Researcher: The target is small ribosomal subunit protein bS6m from Jaculus jaculus.

Target sequence: MPRYELALLLKAMQRPETVAALKRTVEALLDRGAIVRNLESLGERTLPYKISAHSQKHRRAGYFLVDFYAPTTMVDSILDHLSRDTDVVRPTVVKHPLTQEVKECDGIVPVPLQEKLYSTKRSKK

Starting binder: SEFREIARDLLNFLKKIADDPEMMKIARVHLRNFLDFFKKEFAGDPESAREFRNFQYELRELEKNVDDQEKFKKAIKKFEKALQ

Backbone model:
Amino acid sequence: MPRYELALLLKAMQRPETVAALKRTVEALLDRGAIVRNLESLGERTLPYKISAHSQKHRRAGYFLVDFYAPTTMVDSILDHLSRDTDVVRPTVVKHPLTQEVKECDGIVPVPLQEKLYSTKRSKK
Amino acid sequence: SEFREIARDLLNFLKKIADDPEMMKIARVHLRNFLDFFKKEFAGDPESAREFRNFQYELRELEKNVDDQEKFKKAIKKFEKALQ
């Protein structure tokens, strides 16, 4: 089960509404079979440009990182669910670097932290 | 092992939310996902599959006590100690 990072921008809200949105986000991950490692708040930030989401323009957002494992087949469903949440300005999922890429160049170009690749026997040394 | 690493991450997250009764529903689903993952993924790592079987009592104690905040916290601490 690959490891991902969700970068979640929530609209600027009071703490109770922010907590509720985070709970919904975690529930959506868990409902799709994810295992959450960590949830971190990076604080409320001014966006480098206004982002339009759900018929509103946002100048500020709460920025959160969620570190999780999930089935590859469920990532699109997670993003689709979060995109429909009106309190979510932007969800972005990035695959953890350790799970990439061996197939692209036969592993010659950056054999990454190879001792940390757990997903398949082909990735083990 | 991969089991121990993910189990420690599970327990650390469960500790963070166990103080909030509203978060206990999340804890229940999270634990179910952990169990389902290792039931399906054990063939890729025989050592993790063995440890999953070895820690079945601790995992069932977490499941049994997910509705009792005090007992759930105790089950978490016992499991952490067993993982050391």

Modeller: All structures and binding outcomes here are computed, and none is measured.

Researcher: The first step makes E2L and I26Y in the binder. What happens?

Modeller: Predicted binding stays about the same, so the starting design remains the parent. Position 2 makes no steady contact either way. In helix 2, Tyr26 keeps Ile26's packing on target Glu27 and Leu30, but trades contact with Lys23 for a hydrogen bond to Glu27.

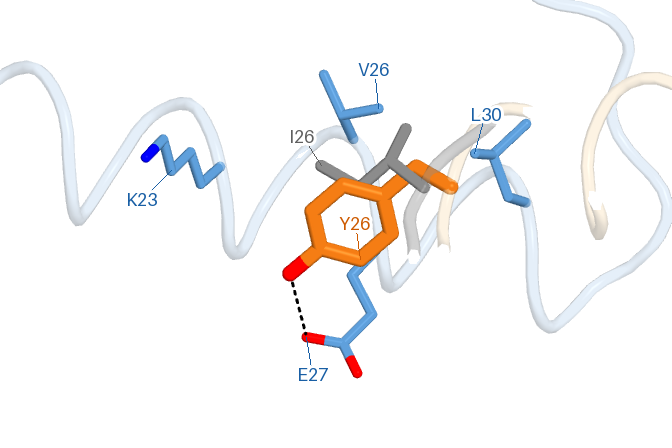
I26Y beside target Lys23, Val26, Glu27 and Leu30, with the old side chain gray, the new one orange and target residues blue. Dashes in these pictures mark polar contacts in a single prediction; the discussion ignores those that don't recur across predictions.

Researcher: What about P21K, L31I and I76L?

Modeller: The variant is predicted to bind worse, and its placement is uncertain. None of the original residues steadily touches the target, so contacts don't explain this. The binder's own shape may be affected.

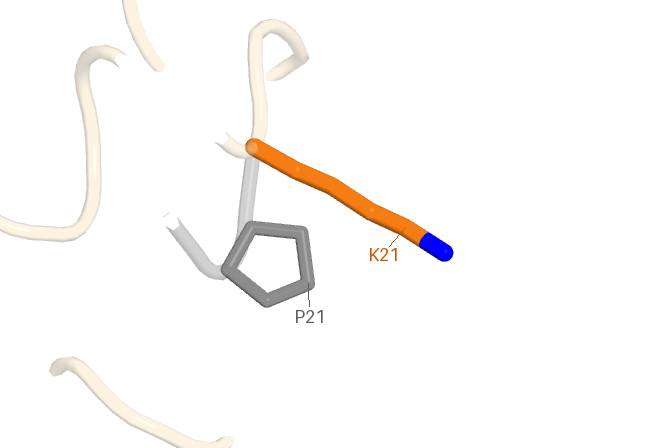
P21K, with no target residue near enough to draw.

Researcher: And K16L, H30S and L35M?

Modeller: This design is predicted to bind better and becomes the parent. Leu16 and Met35 make no steady contact. His30 lay against target Leu30, Ile35 and Val36, hydrogen-bonding to Val36's backbone, whereas Ser30 only grazes Leu30. Elsewhere, binder Asp9 gains a hydrogen bond to target Tyr69, Ile26 reaches target Val26, and Phe34 replaces Phe37 against target Ile35. A smaller residue 30 may let the helices settle, though the three mutations aren't separated.

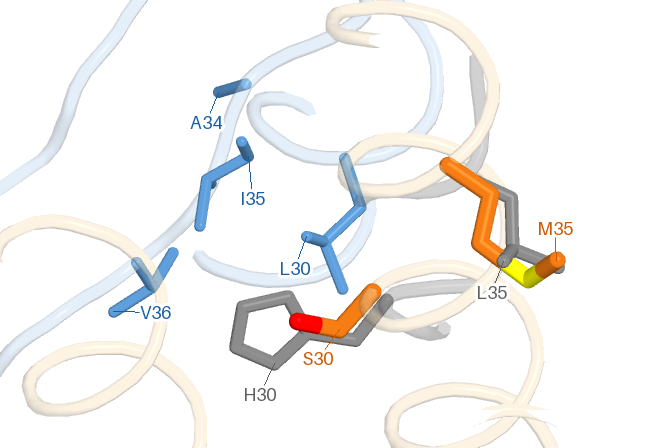
H30S and L35M, with target Leu30, Ala34, Ile35 and Val36.

Researcher: What does I26V do alone?

Modeller: It is predicted to bind about as well, and the parent stays. Valine, one carbon shorter, still covers target Val26, Glu27 and Leu30. Binder Asn12 gains a hydrogen bond to target Asn38, while Asp20 and Glu22 lose their salt bridges to target Lys23, suggesting those are dispensable.

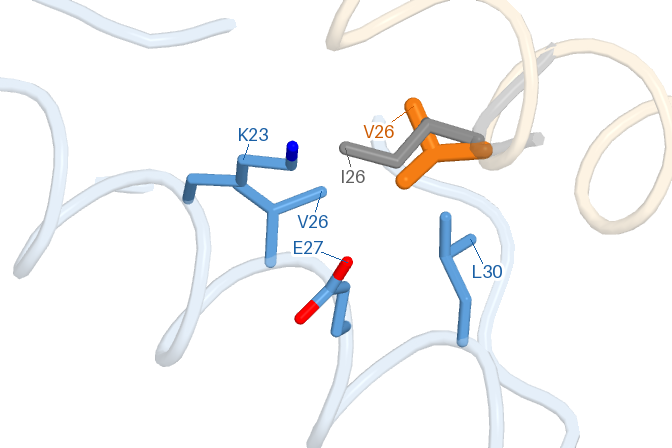
I26V, with target Lys23, Val26, Glu27 and Leu30.

Researcher: How do F13Y and K25R fare?

Modeller: They are predicted to bind worse. In helix 1, Phe13 rests on target Val26 and Val36. Tyr13 leaves Val26 and lies along Val36, Arg37 and Asn38, perhaps because its hydroxyl suits the nonpolar spot poorly. Residue 25 skims target Glu27 either way, and binder Asp20 loses its salt bridge.

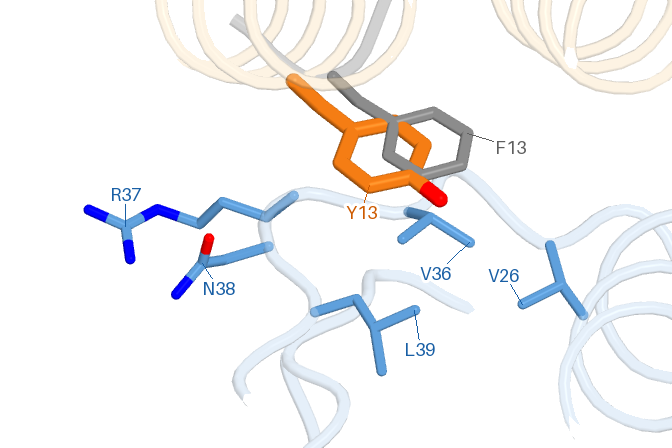
F13Y, with target Val26, Val36, Arg37, Asn38 and Leu39.

Researcher: Next are D9E, F13H and L16K.

Modeller: Much worse binding is predicted, with no reliable placement. Binder Asp9 had a salt bridge to target Arg37 and a hydrogen bond to Tyr69. Glutamate keeps the charge but may be too long, while histidine brings polarity to Phe13's greasy site. Leu16 had no steady contact.

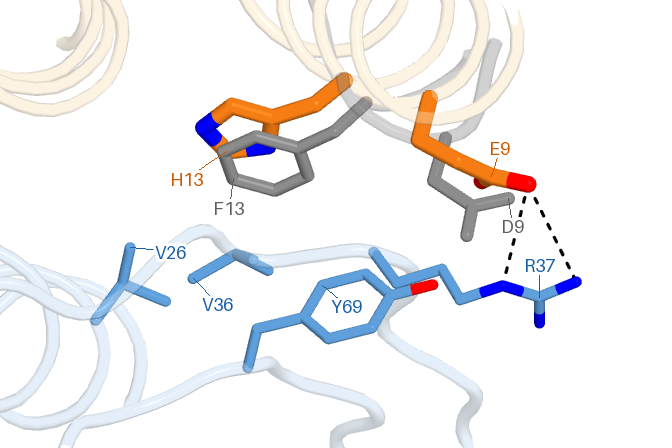
D9E and F13H, with target Val26, Val36, Arg37 and Tyr69.

Researcher: What of E2V, I6Q and V29F?

Modeller: This variant is predicted to bind far worse, and its position is unresolved. Binder Glu2 only brushed target Met1, but Ile6 lay on target Ile35 and Tyr69, and Val29 on Leu30. Polar glutamine or bulky phenylalanine could spoil those fits.

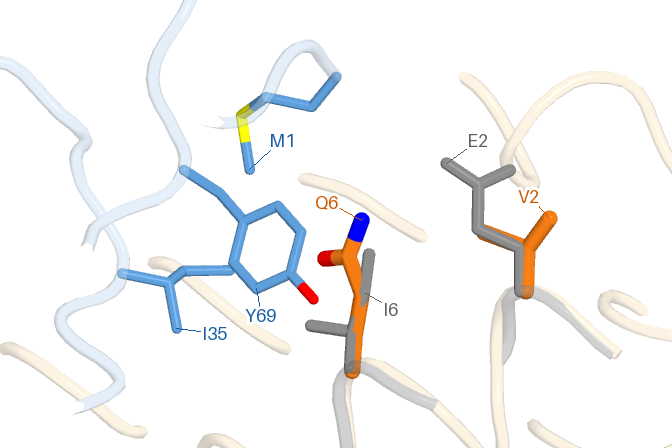
I6Q and E2V overlaid on the parent's pose, with target Met1, Ile35 and Tyr69.

Researcher: And E5D with F13L?

Modeller: The pair is predicted to bind worse. Residue 5 stays marginal, grazing target Arg37 instead of Tyr69. Leu13 keeps target Val36 but loses Val26, so it may be too small to span both. Binder Phe37 also takes over from Phe34 against target Ile35.

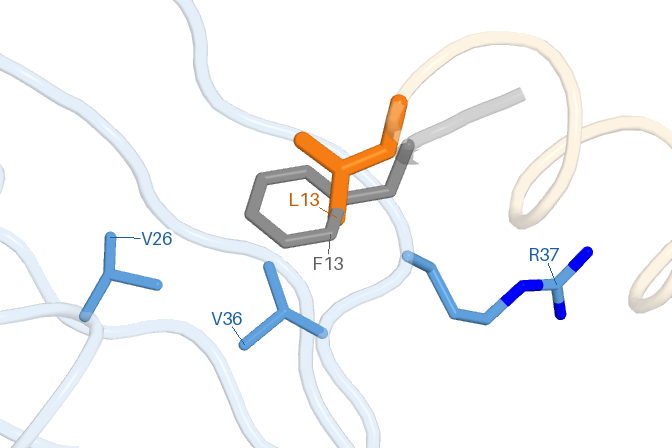
F13L, with target Val26, Val36 and Arg37.

Researcher: What follows from D9M, E22I and S30D?

Modeller: Predicted binding is much worse, with no dependable arrangement. The binder loses the acids that paired with target Arg37 and Lys23, and gains one near the nonpolar target Leu30. Any of these could contribute.

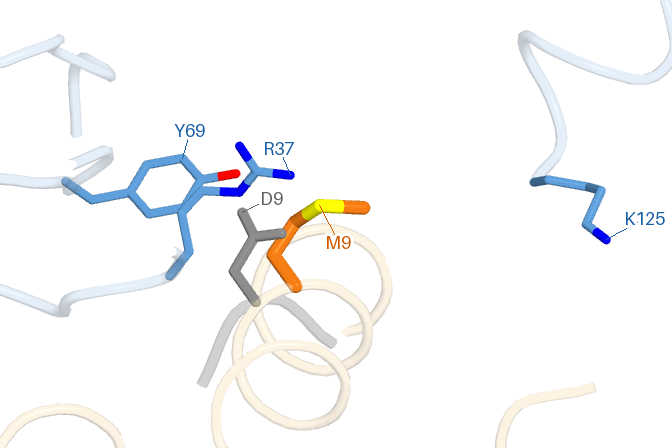
D9M, with target Arg37, Tyr69 and Lys125.

Researcher: How about E5L, D20W and I26V?

Modeller: They are predicted to bind worse. Leu5 still just brushes target Tyr69. Trp20, in the loop, swaps a salt bridge with target Lys23 for a glancing touch on Leu39, and binder Glu22's bridge goes too. Binder Leu16 gains target Leu39, while residue 26 loses Glu27. Since I26V alone was neutral, the other mutations or the combination seem likelier causes.

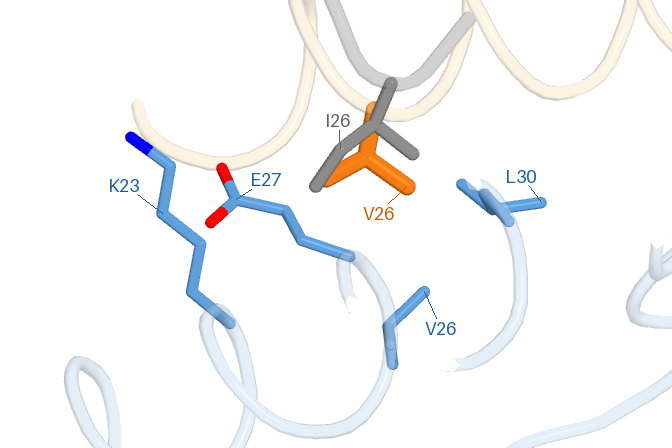
I26V, with target Lys23, Val26, Glu27 and Leu30.

Researcher: And E22W with N33Q?

Modeller: These are predicted to bind far worse, without a trustworthy pose. Binder Asn33 lay against target Gly33 and hydrogen-bonded to the backbone of Leu30 and Ala34. Such bonds need precise geometry, which the longer glutamine may miss. Trp22 also cannot form Glu22's salt bridge.

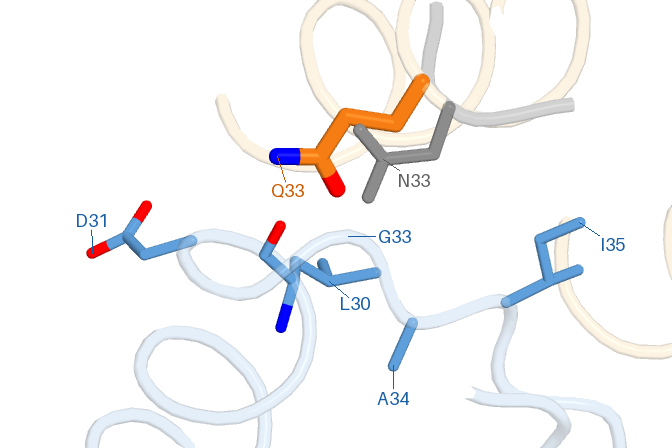
N33Q overlaid on the parent's pose, with target Leu30, Asp31, Gly33, Ala34 and Ile35.

Researcher: What do L16G and F34D do?

Modeller: The design is predicted to bind much worse, and the docking is uncertain. Aspartate puts a charge where binder Phe34 covered target Ile35. Leu16 had no steady contact, but glycine could loosen helix 1.

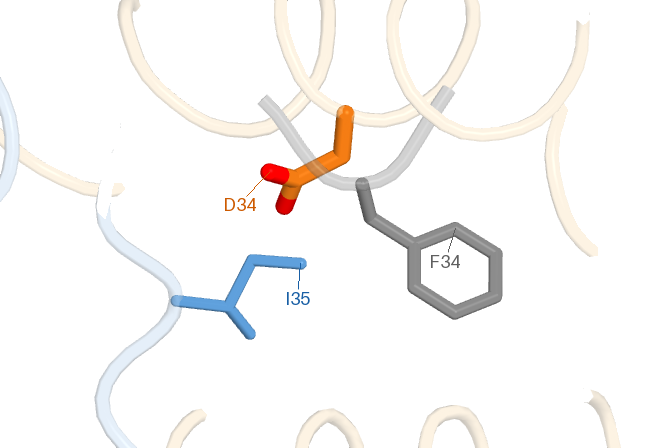
F34D overlaid on the parent's pose, with target Ile35.

Researcher: Then I26R and F37K?

Modeller: Far worse binding is predicted, with no convincing complex. Binder Ile26 lay across target Val26, Glu27 and Leu30, and Phe37 against Met1. Both become charged, probably a poor match for these largely nonpolar contacts.

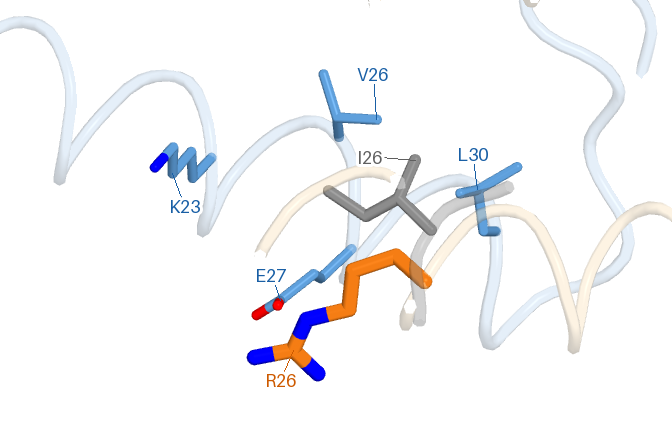
I26R overlaid on the parent's pose, with target Lys23, Val26, Glu27 and Leu30.

Researcher: How do D9L, N12F and F34M compare?

Modeller: They are predicted to bind much worse, and where the binder sits is unclear. Leucine cannot make Asp9's polar bonds to target Arg37 and Tyr69. Methionine replaces the ring on target Ile35, and Asn12 had no steady contact. The blame can't be divided.

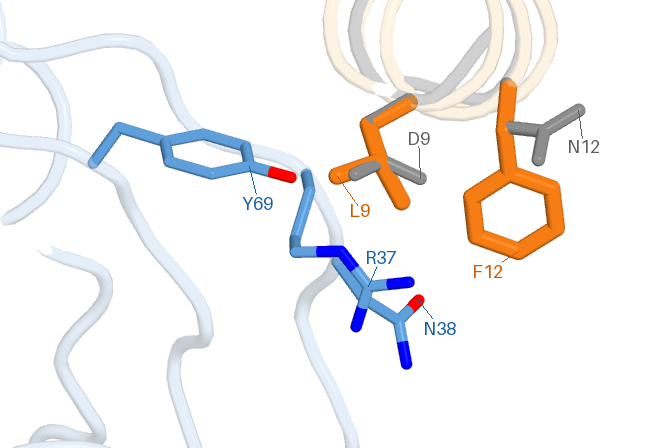
D9L and N12F, with target Arg37, Asn38 and Tyr69.

Researcher: What about E5Q and M24L?

Modeller: This pair is predicted to bind far better, making a new parent. The contacts don't explain it: residue 5 only grazes target Tyr69 before and after, residue 24 has no steady contact, and binder Asp20 loses its salt bridge. Removing a charge or changing the binder's internal packing might help.

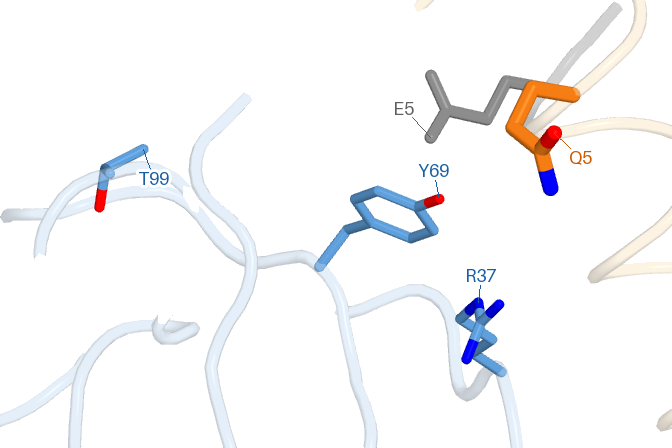
E5Q, with target Arg37, Tyr69 and Thr99.

Researcher: And D20H, M23F and V29K?

Modeller: The design is predicted to bind better and is carried forward. Loop residue Phe23 keeps methionine's contact with target Lys23 and adds Val19, plausibly burying more nonpolar surface. Lys29 still lies on target Leu30, presumably through its hydrocarbon stem, and residue 20 makes no steady contact. Binder Asn12 also gains a hydrogen bond to target Arg37's backbone, and Leu16 meets target Leu39. No mutation is isolated.

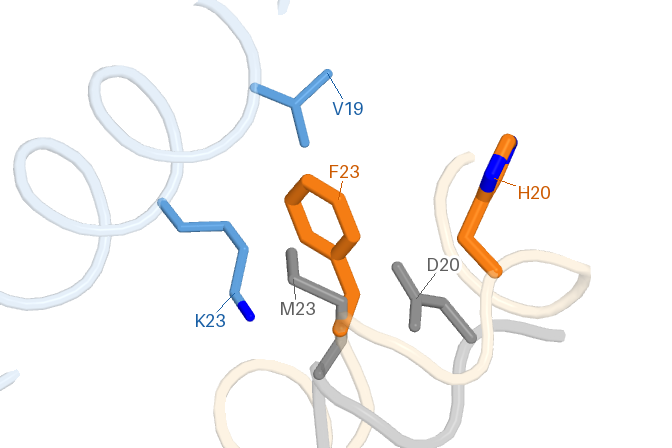
M23F and D20H, with target Val19 and Lys23.

Researcher: What does S30W do alone?

Modeller: It is predicted to bind far worse. Serine scarcely touched target Leu30, while tryptophan covers Leu30, Ile35 and Val36 and hydrogen-bonds to Val36's backbone, much as His30 did. But helix 1 pays: Ile6 loses target Ile35, Asp9 its packing on Tyr69, and Asn12 its backbone bond. A large ring here seems to prop that helix away.

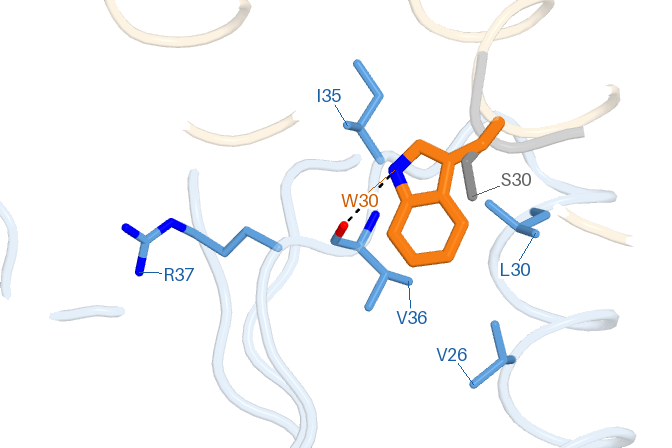
S30W, with target Val26, Leu30, Ile35, Val36 and Arg37.

Researcher: How about D9N, L16P and F37W?

Modeller: Much worse binding is predicted. Asn9 hydrogen-bonds to target Arg37 and Tyr69 but cannot form the salt bridge. Pro16 loses target Leu39 and may distort helix 1, where Asn12's backbone bond disappears. Trp37 adds target Ile35 to its Met1 contact.

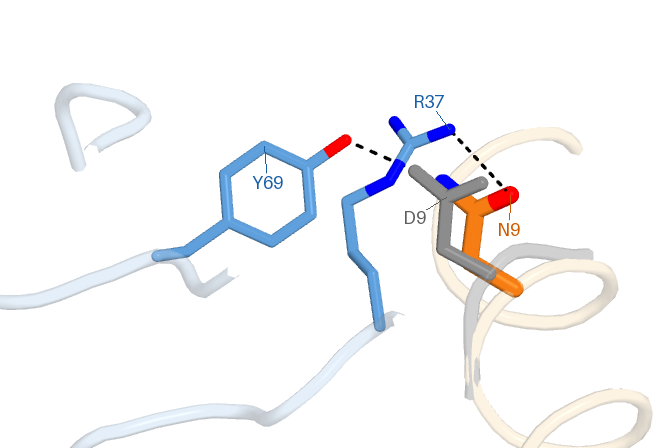
D9N, with target Arg37 and Tyr69.

Researcher: And F37V?

Modeller: It is predicted to bind better and is kept. Phe37 touched only target Met1, whereas valine reaches Ile35 too. Larger rings have also made both contacts, so the benefit may lie in its compact fit.

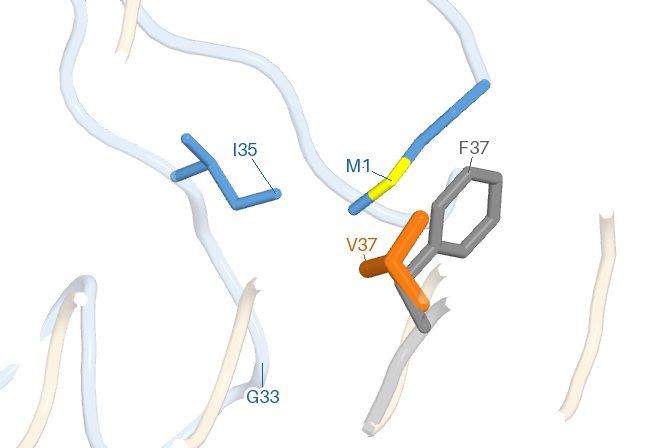
F37V, with target Met1, Gly33 and Ile35.

Researcher: Which design is best overall?

Modeller: That last one, predicted to bind far better than the start, with a confidently modelled interface. It carries E5Q, K16L, D20H, M23F, M24L, V29K, H30S, L35M and F37V.

Final binder: SEFRQIARDLLNFLKLIADHPEFLKIARKSLRNFMDVFKKEFAGDPESAREFRNFQYELRELEKNVDDQEKFKKAIKKFEKALQ

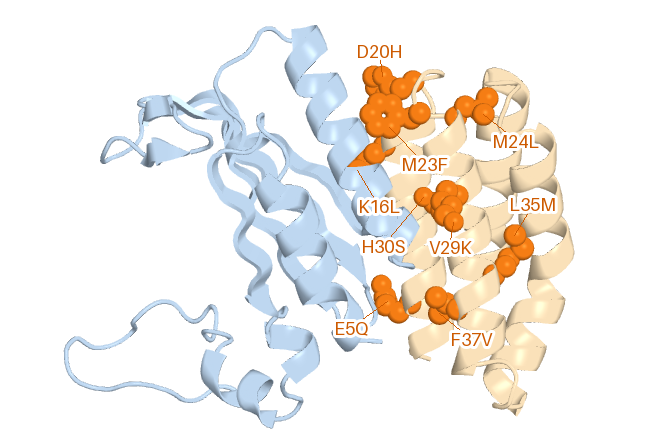
The final complex, with the target pale blue, the binder pale orange and side chains differing from the start as orange spheres.

Researcher: What does this target want from a binder?

Modeller: The predictions favor nonpolar cover with a few precise polar bonds. Binder Ile6, Phe34 and Val37 gather around target Ile35, Phe13 spans target Val26 and Val36, and Phe23 meets target Val19. Position 26 suits an uncharged side chain against target Leu30. Binder Asp9 pairs with target Arg37 and Tyr69, while Asn12 and Asn33 bond to the target's backbone. Position 30 does best small, and Gln5 with Leu24 is favored for unclear reasons.

They argue against bulk at 30, charges at 26, 34 or 37, glycine or proline in helix 1, and replacing Asp9, Phe13 or Asn33, though only the warning about 30 rests on a single mutation. Salt bridges to target Lys23 appear optional.